The target is ribosome maturation factor RimM from Spirochaetota.

Target sequence: MNYIKIGFIKKPHGIKGELKVLPLSDGFERFKKLKKILIEKNGEYVSISIESVKCMNDEVVMKFQGVSDRDCADTYRDYYIYVEREEAAELDEWEFYTQDLIDLPVYYQEQLIGTVVDVQNFGANDNIEIKMNDGKTVYYPFHRDFLEKVDVNNKIIQISQYDGFFD

Starting minibinder: MSKRFKEFMELLEKDEPKAIEEYEEIQRQYASFRFGVKPEKLEVKAKKLIDDGLPKINLTVTYNGEEKVTDSYLLERPIGGKQ

The predicted pose of the binder on its target:
């Protein structure tokens, strides 16, 4: 089952079990329609029902069912929030979930160059890590100036530049 | 969590100066490709910040007197988008 990471639990909010949540993509409004989320704990995904969601001052505040005080809420600090893919928000045209890019073939001018094995999607600028057939790994900018096509449905990444990256 | 992010966050906790140097090098190479400029002509400086208990990283890239500053939470997120 494919789960999509959509948020990060920052800290307790107040004393009645609420939690401040940082969305990992745009769209605070998307959190308001969630009825259930998952937390990944020790390799298992645990389903949690949502009691309420409030969005104010660029903050998302969530109340999980069964979490009634600050001490209990604090046990959720620093966990990522997941949903099933069917419940995930639609991304912008050039925005992608990381798991959809892993293992995709990378082409330059119809020639297979390698496969995506990891990404750098934290901090300022994004890269993909491409493993070539000889085992060498290359970091490549994930930016429109360097990408001709990213088609997750057809499992194709076409890059626009080769020299300086792969030689 | 990606392997690269996990490794970076572990290093950041164990040896912040080294983690910052490695981050600066990655961002220098990225900027070099984006702007078509030799890496040594770029001034790149990063600094860890704490915002509401969460780590952020401030990045300043300077080229020919022009400066670009970004602040980012050190969290995994969808890739691409509003770069």

Every structure and outcome we discuss is a computed prediction, plausible but untested by experiment.

We begin with Y30→E, at a binder tyrosine in helix 2 that rests against target N125 and P141. The variant is predicted to engage RimM far less tightly than the template, our best design at any given moment. Glutamate hydrogen-bonds to N125, but binder R34 loses its salt bridge to target D145. This patch may prefer a ring to a charge.

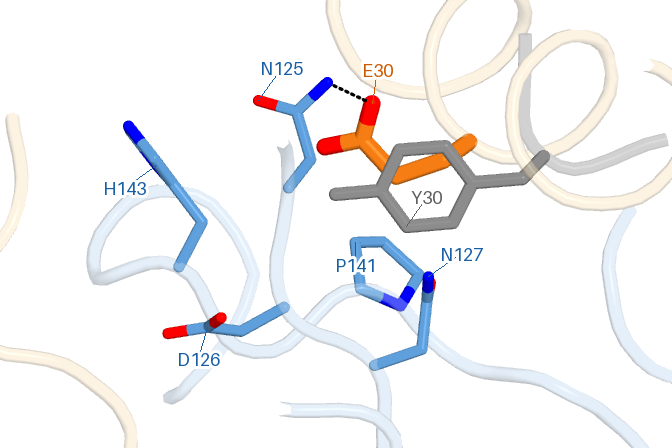
Y30→E near target N125 and P141, with the old side chain gray, the new one orange and target residues blue. Here and below, any dashes link polar atoms that lie close in one sampled model; some don't hold up in repeat predictions, and the text doesn't count them.

Round two is R77→K. This loop arginine touches target L24 and N121, hydrogen-bonds to G123 and pairs with D126. The substitution produces roughly equivalent predicted binding, so the template stays. Lysine gives up the G123 and D126 links, suggesting they are dispensable.

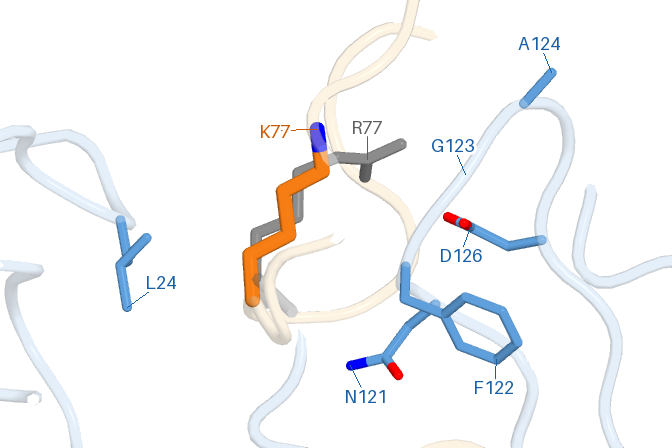
R77→K beside target L24, N121, G123 and D126.

Next, Y30→F removes the hydroxyl from the ring lying against target N125 and P141. Relative to the template, it makes a far poorer predicted binder. Phenylalanine keeps that packing, while binder D52 loses target K10 and K11. A ring alone seems insufficient, though the local contacts don't explain why.

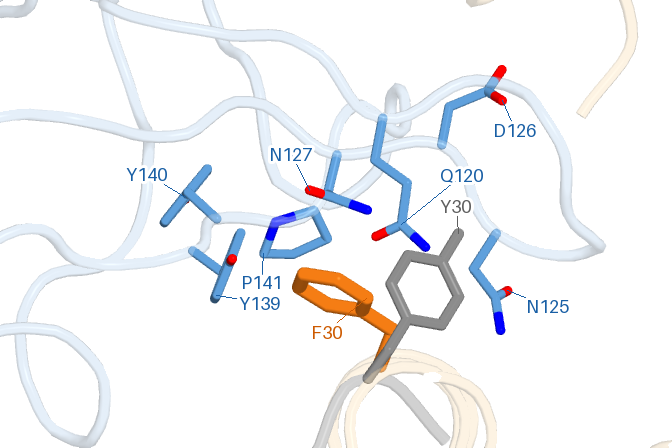
Y30→F beside target N125, N127 and P141.

Round four combines Q27→M, G80→F and Q83→H, whose original residues hydrogen-bond to target N125, D126 and F142, respectively. Together they sharply reduce predicted binding. No reliable bound structure emerges, and we cannot single out a culprit.

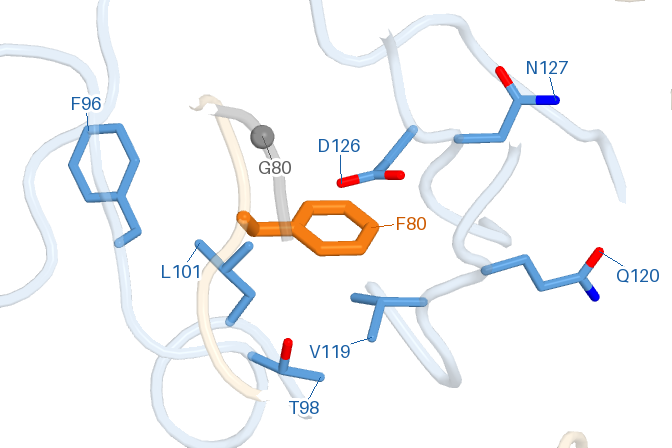
G80→F among target F96, V119 and D126.

Now take L59→F, in strand 2, where leucine touches target A124. The variant is predicted to underperform the template. Phenylalanine still meets A124, but binder R77 loses its links to target G123 and D126, perhaps because the extra bulk nudges that target loop.

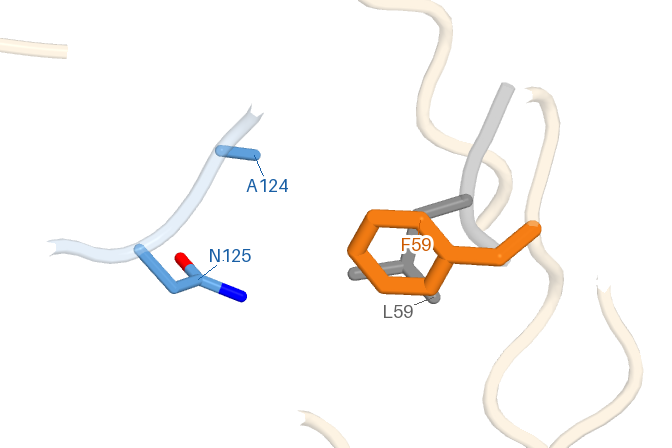
L59→F beside target A124 and N125.

Round six pairs M1→L with Y30→D. The methionine only grazes target K5, and the tyrosine covers N125 and P141. The modelled interface binds worse. Leucine reaches target K5 and L24, while aspartate hydrogen-bonds to N127 but leaves P141. Losing tyrosine is the likelier cause, given the earlier rounds.

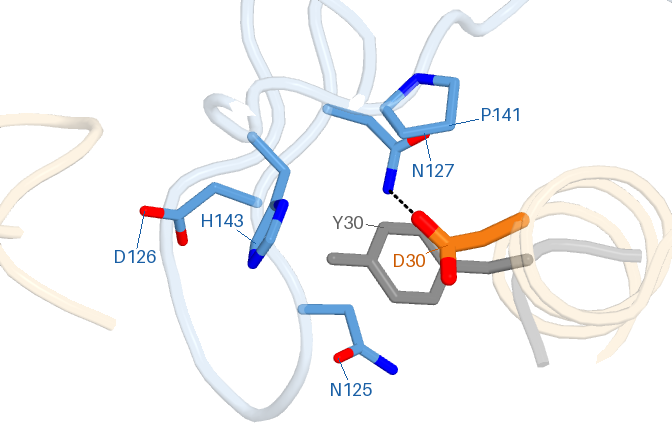
Y30→D near target N125, N127 and P141.

M1→Y alone changes that same methionine at the edge of target K5. This binder is expected to engage RimM far less tightly than the template. It cannot be placed with confidence, which methionine's faint contact doesn't explain.

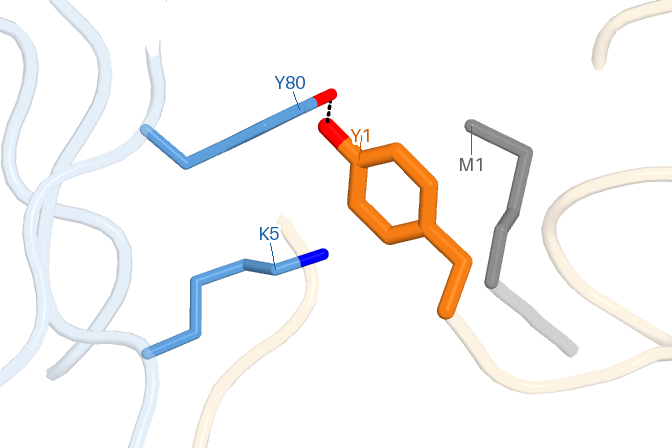
M1→Y near target K5 and Y80.

Round eight is I79→T, in strand 4. Isoleucine pairs its backbone with target F96 and nestles among F96, L101, V119 and F142. The substitution produces much looser predicted binding. No dependable pose remains; threonine is probably too small and polar for this largely hydrophobic pocket.

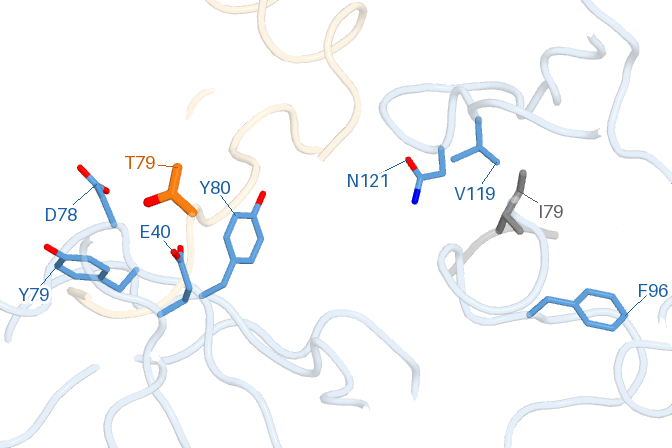
I79→T, laid onto the earlier design's pose, with target F96, V119 and N121.

Next door, G80→I replaces a glycine whose backbone hydrogen-bonds to target D126. It makes a better predicted binder, which becomes the template. Binder I80 now pairs with target F96 and contacts L101, V119 and F142, the role binder I79 had. The strand apparently slips by one residue, keeping an isoleucine in the pocket.

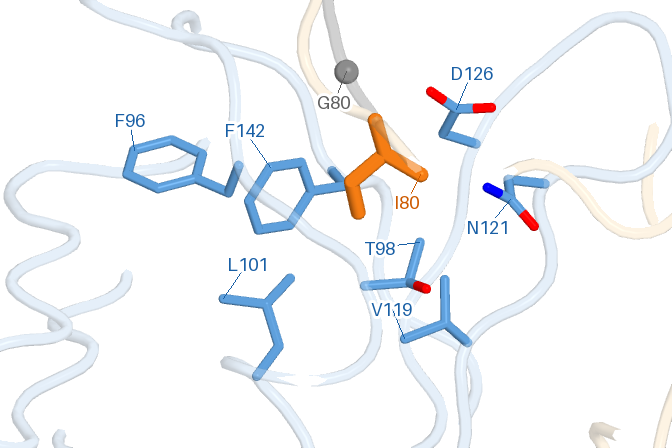
G80→I among target F96, L101, V119 and F142.

Round ten brings F33→V, I57→A and Q83→N. The phenylalanine lies against target F146, G164 and F165, the isoleucine skims G123, and the glutamine now has no stable partner. The combination reduces predicted binding. Valine retains only F165 and the other two make no lasting contact, so lost aromatic packing may contribute.

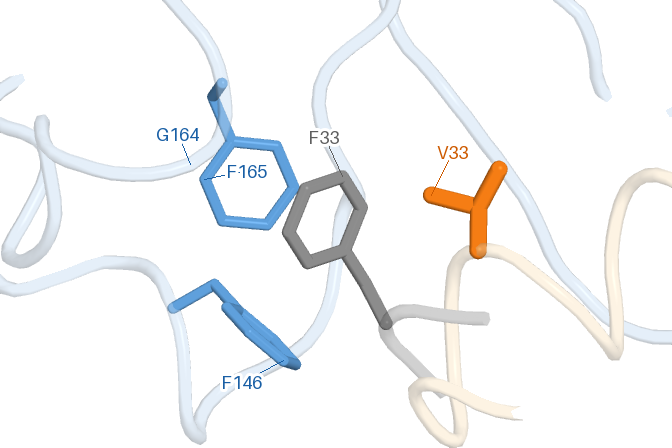
F33→V beside target F146, G164 and F165.

Then come R4→Y, L75→E and P78→Y. The arginine bonds to target D118, E129 and Y139, the leucine touches F8, and the proline meets K5, L24, S25 and T98. This variant is predicted to perform much like the template and is set aside. Binder Y4 finds target Q120 and F122, binder E75 hydrogen-bonds to target Y80, and binder Y78 adds backbone pairing with target L24. These gains may offset the lost salt bridges to target E129 and K5.

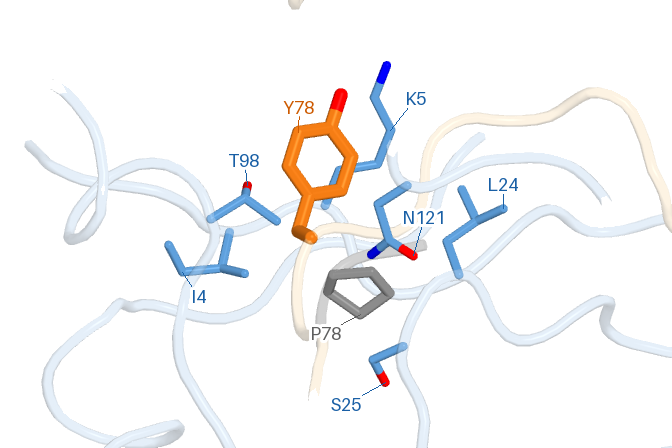
P78→Y near target K5, L24 and T98.

Round twelve combines Y23→L, R34→Q and I80→Y. The original residues contact, in turn, target G123 and A124, H143 and F146, and the F96 pocket. The modelled interface binds far worse. Leucine and glutamine switch to target F122 and N125, and the new tyrosine misses L101 and F142. It may fit the pocket poorly, though its effect isn't isolated.

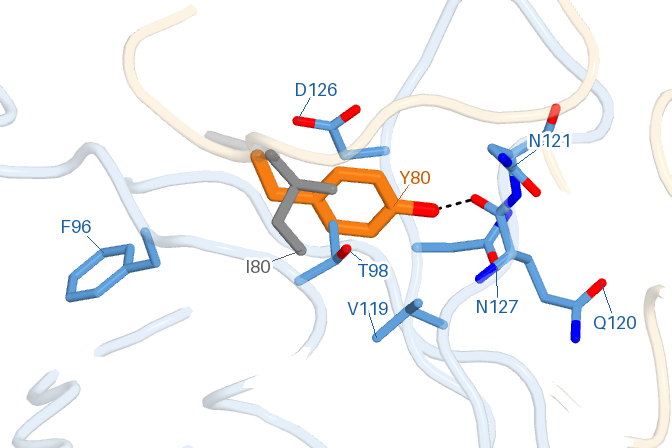
I80→Y among target F96, T98, V119 and D126.

Y30→K with E76→V changes the tyrosine on target N125 and P141, and a glutamate bonded to target K5 and Y80. The binder is predicted to hold RimM far less tightly than the template does. No trustworthy pose appears, but the outcome fits the other substitutions of binder Y30.

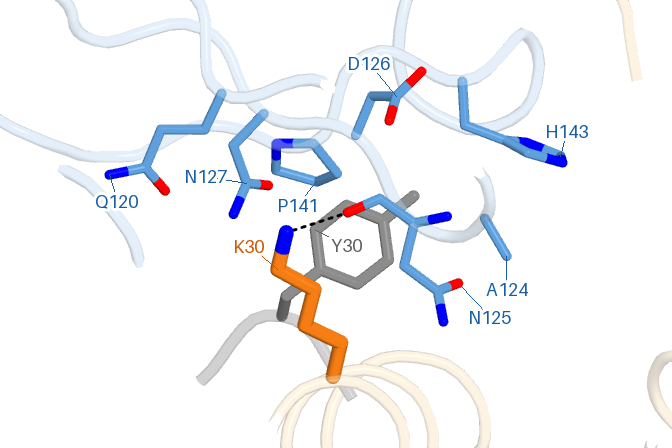
Y30→K near target N125, P141 and H143.

Round fourteen tries P17→E, P78→D and G81→Q. The first proline has no regular partner, the second sits against target K5, L24 and S25, and the glycine's backbone bonds to D126. Together they produce tighter predicted binding, and all three enter the template. Aspartate forms a salt bridge with target K5 and hydrogen-bonds to its backbone, glutamine reaches D26 and E95, and glutamate stays unengaged. The added polar contacts plausibly share the credit.

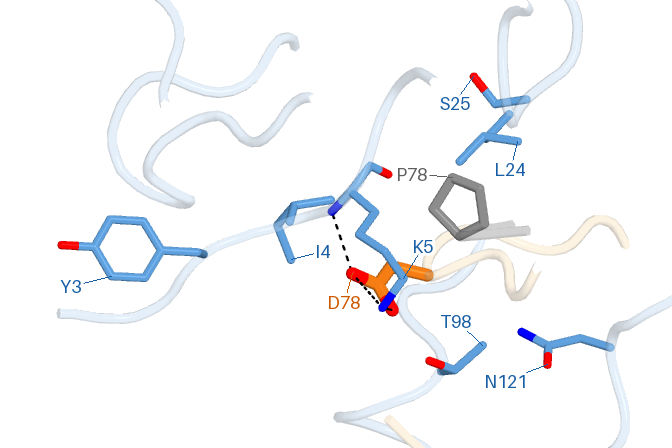
P78→D beside target I4, K5 and T98.

Next are F5→Y and K82→M. The phenylalanine touches target F122; the lysine pairs its backbone with target W94 and lies along F142, H143, R144 and L147. The pair makes a better predicted binder, and both are carried forward. Tyrosine keeps F122, while methionine adds packing against W94, F96 and V150. An uncharged chain probably suits this greasy hollow, although tyrosine may also contribute.

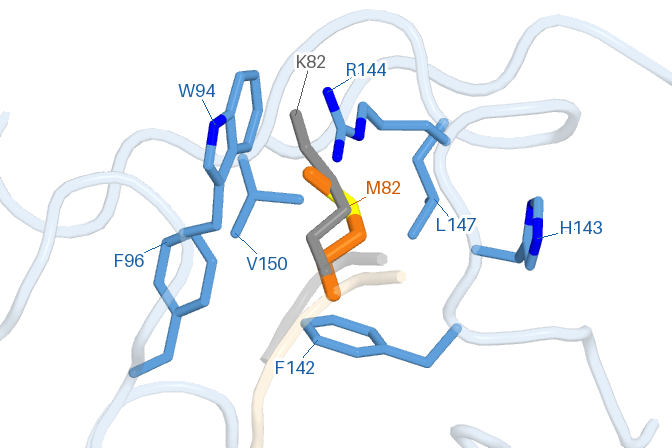
K82→M among target W94, F96, F142, L147 and V150.

Round sixteen applies Y5→Q, I26→V and E76→R. The tyrosine rests on target F122, the isoleucine on Q120 and Y139, and the glutamate pairs with K5. The combination greatly reduces predicted binding. Glutamine still touches F122, but valine loses its hold, and arginine trades the K5 salt bridge for contact with L24. Thinner packing and the reversed charge could both matter.

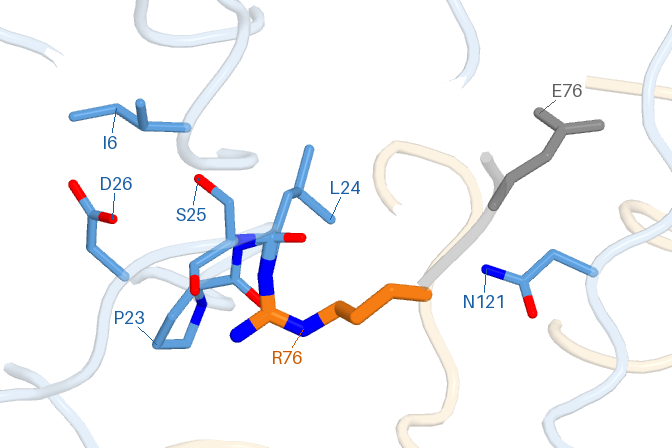
E76→R near target L24 and S25, with the old binder laid onto the new pose.

E22→Q alters a helix 2 residue with no persistent target contact. The variant is predicted to perform like the template, which we keep. Glutamine finds no partner either, so this charge seems to matter little.

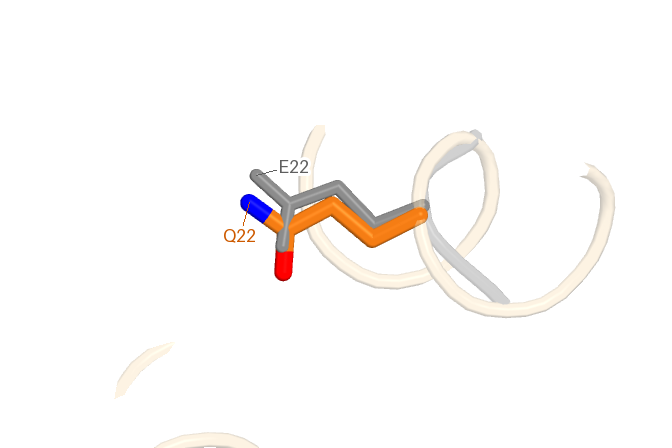
E22→Q, with no target residue close enough to draw.

The best design overall comes from round fifteen and carries F5→Y, P17→E, P78→D, G80→I, G81→Q and K82→M. It is predicted to bind far better than the start, with a confidently modelled interface.

Final sequence: MSKRYKEFMELLEKDEEKAIEEYEEIQRQYASFRFGVKPEKLEVKAKKLIDDGLPKINLTVTYNGEEKVTDSYLLERDIIQMQ

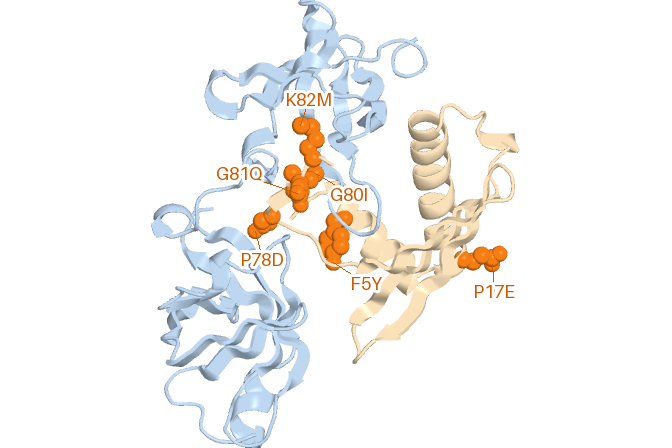
The final complex, with the target pale blue, the binder pale orange and side chains that differ from the start as orange spheres.

So what does RimM want? The predictions favor a binder segment that pairs its backbone with target W94, F96 and T98 and presents nonpolar side chains, isoleucine at 80 and methionine at 82, to the pockets alongside. Just before it, they favor acidic binder residues at 76 and 78, facing target K5. On the helices, they favor tyrosine at 30 against target N125 and P141, and aromatic rings at 5 and 33 against target F122 and the F146 and F165 patch, respectively. Apart from positions 30 and 80, these preferences rest on combined substitutions.

The predictions argue against replacing binder Y30, even with phenylalanine, against making the pocket isoleucine polar, and against tyrosine at 1 or phenylalanine at 59. More tentatively, they also discourage an aromatic ring at binder position 80.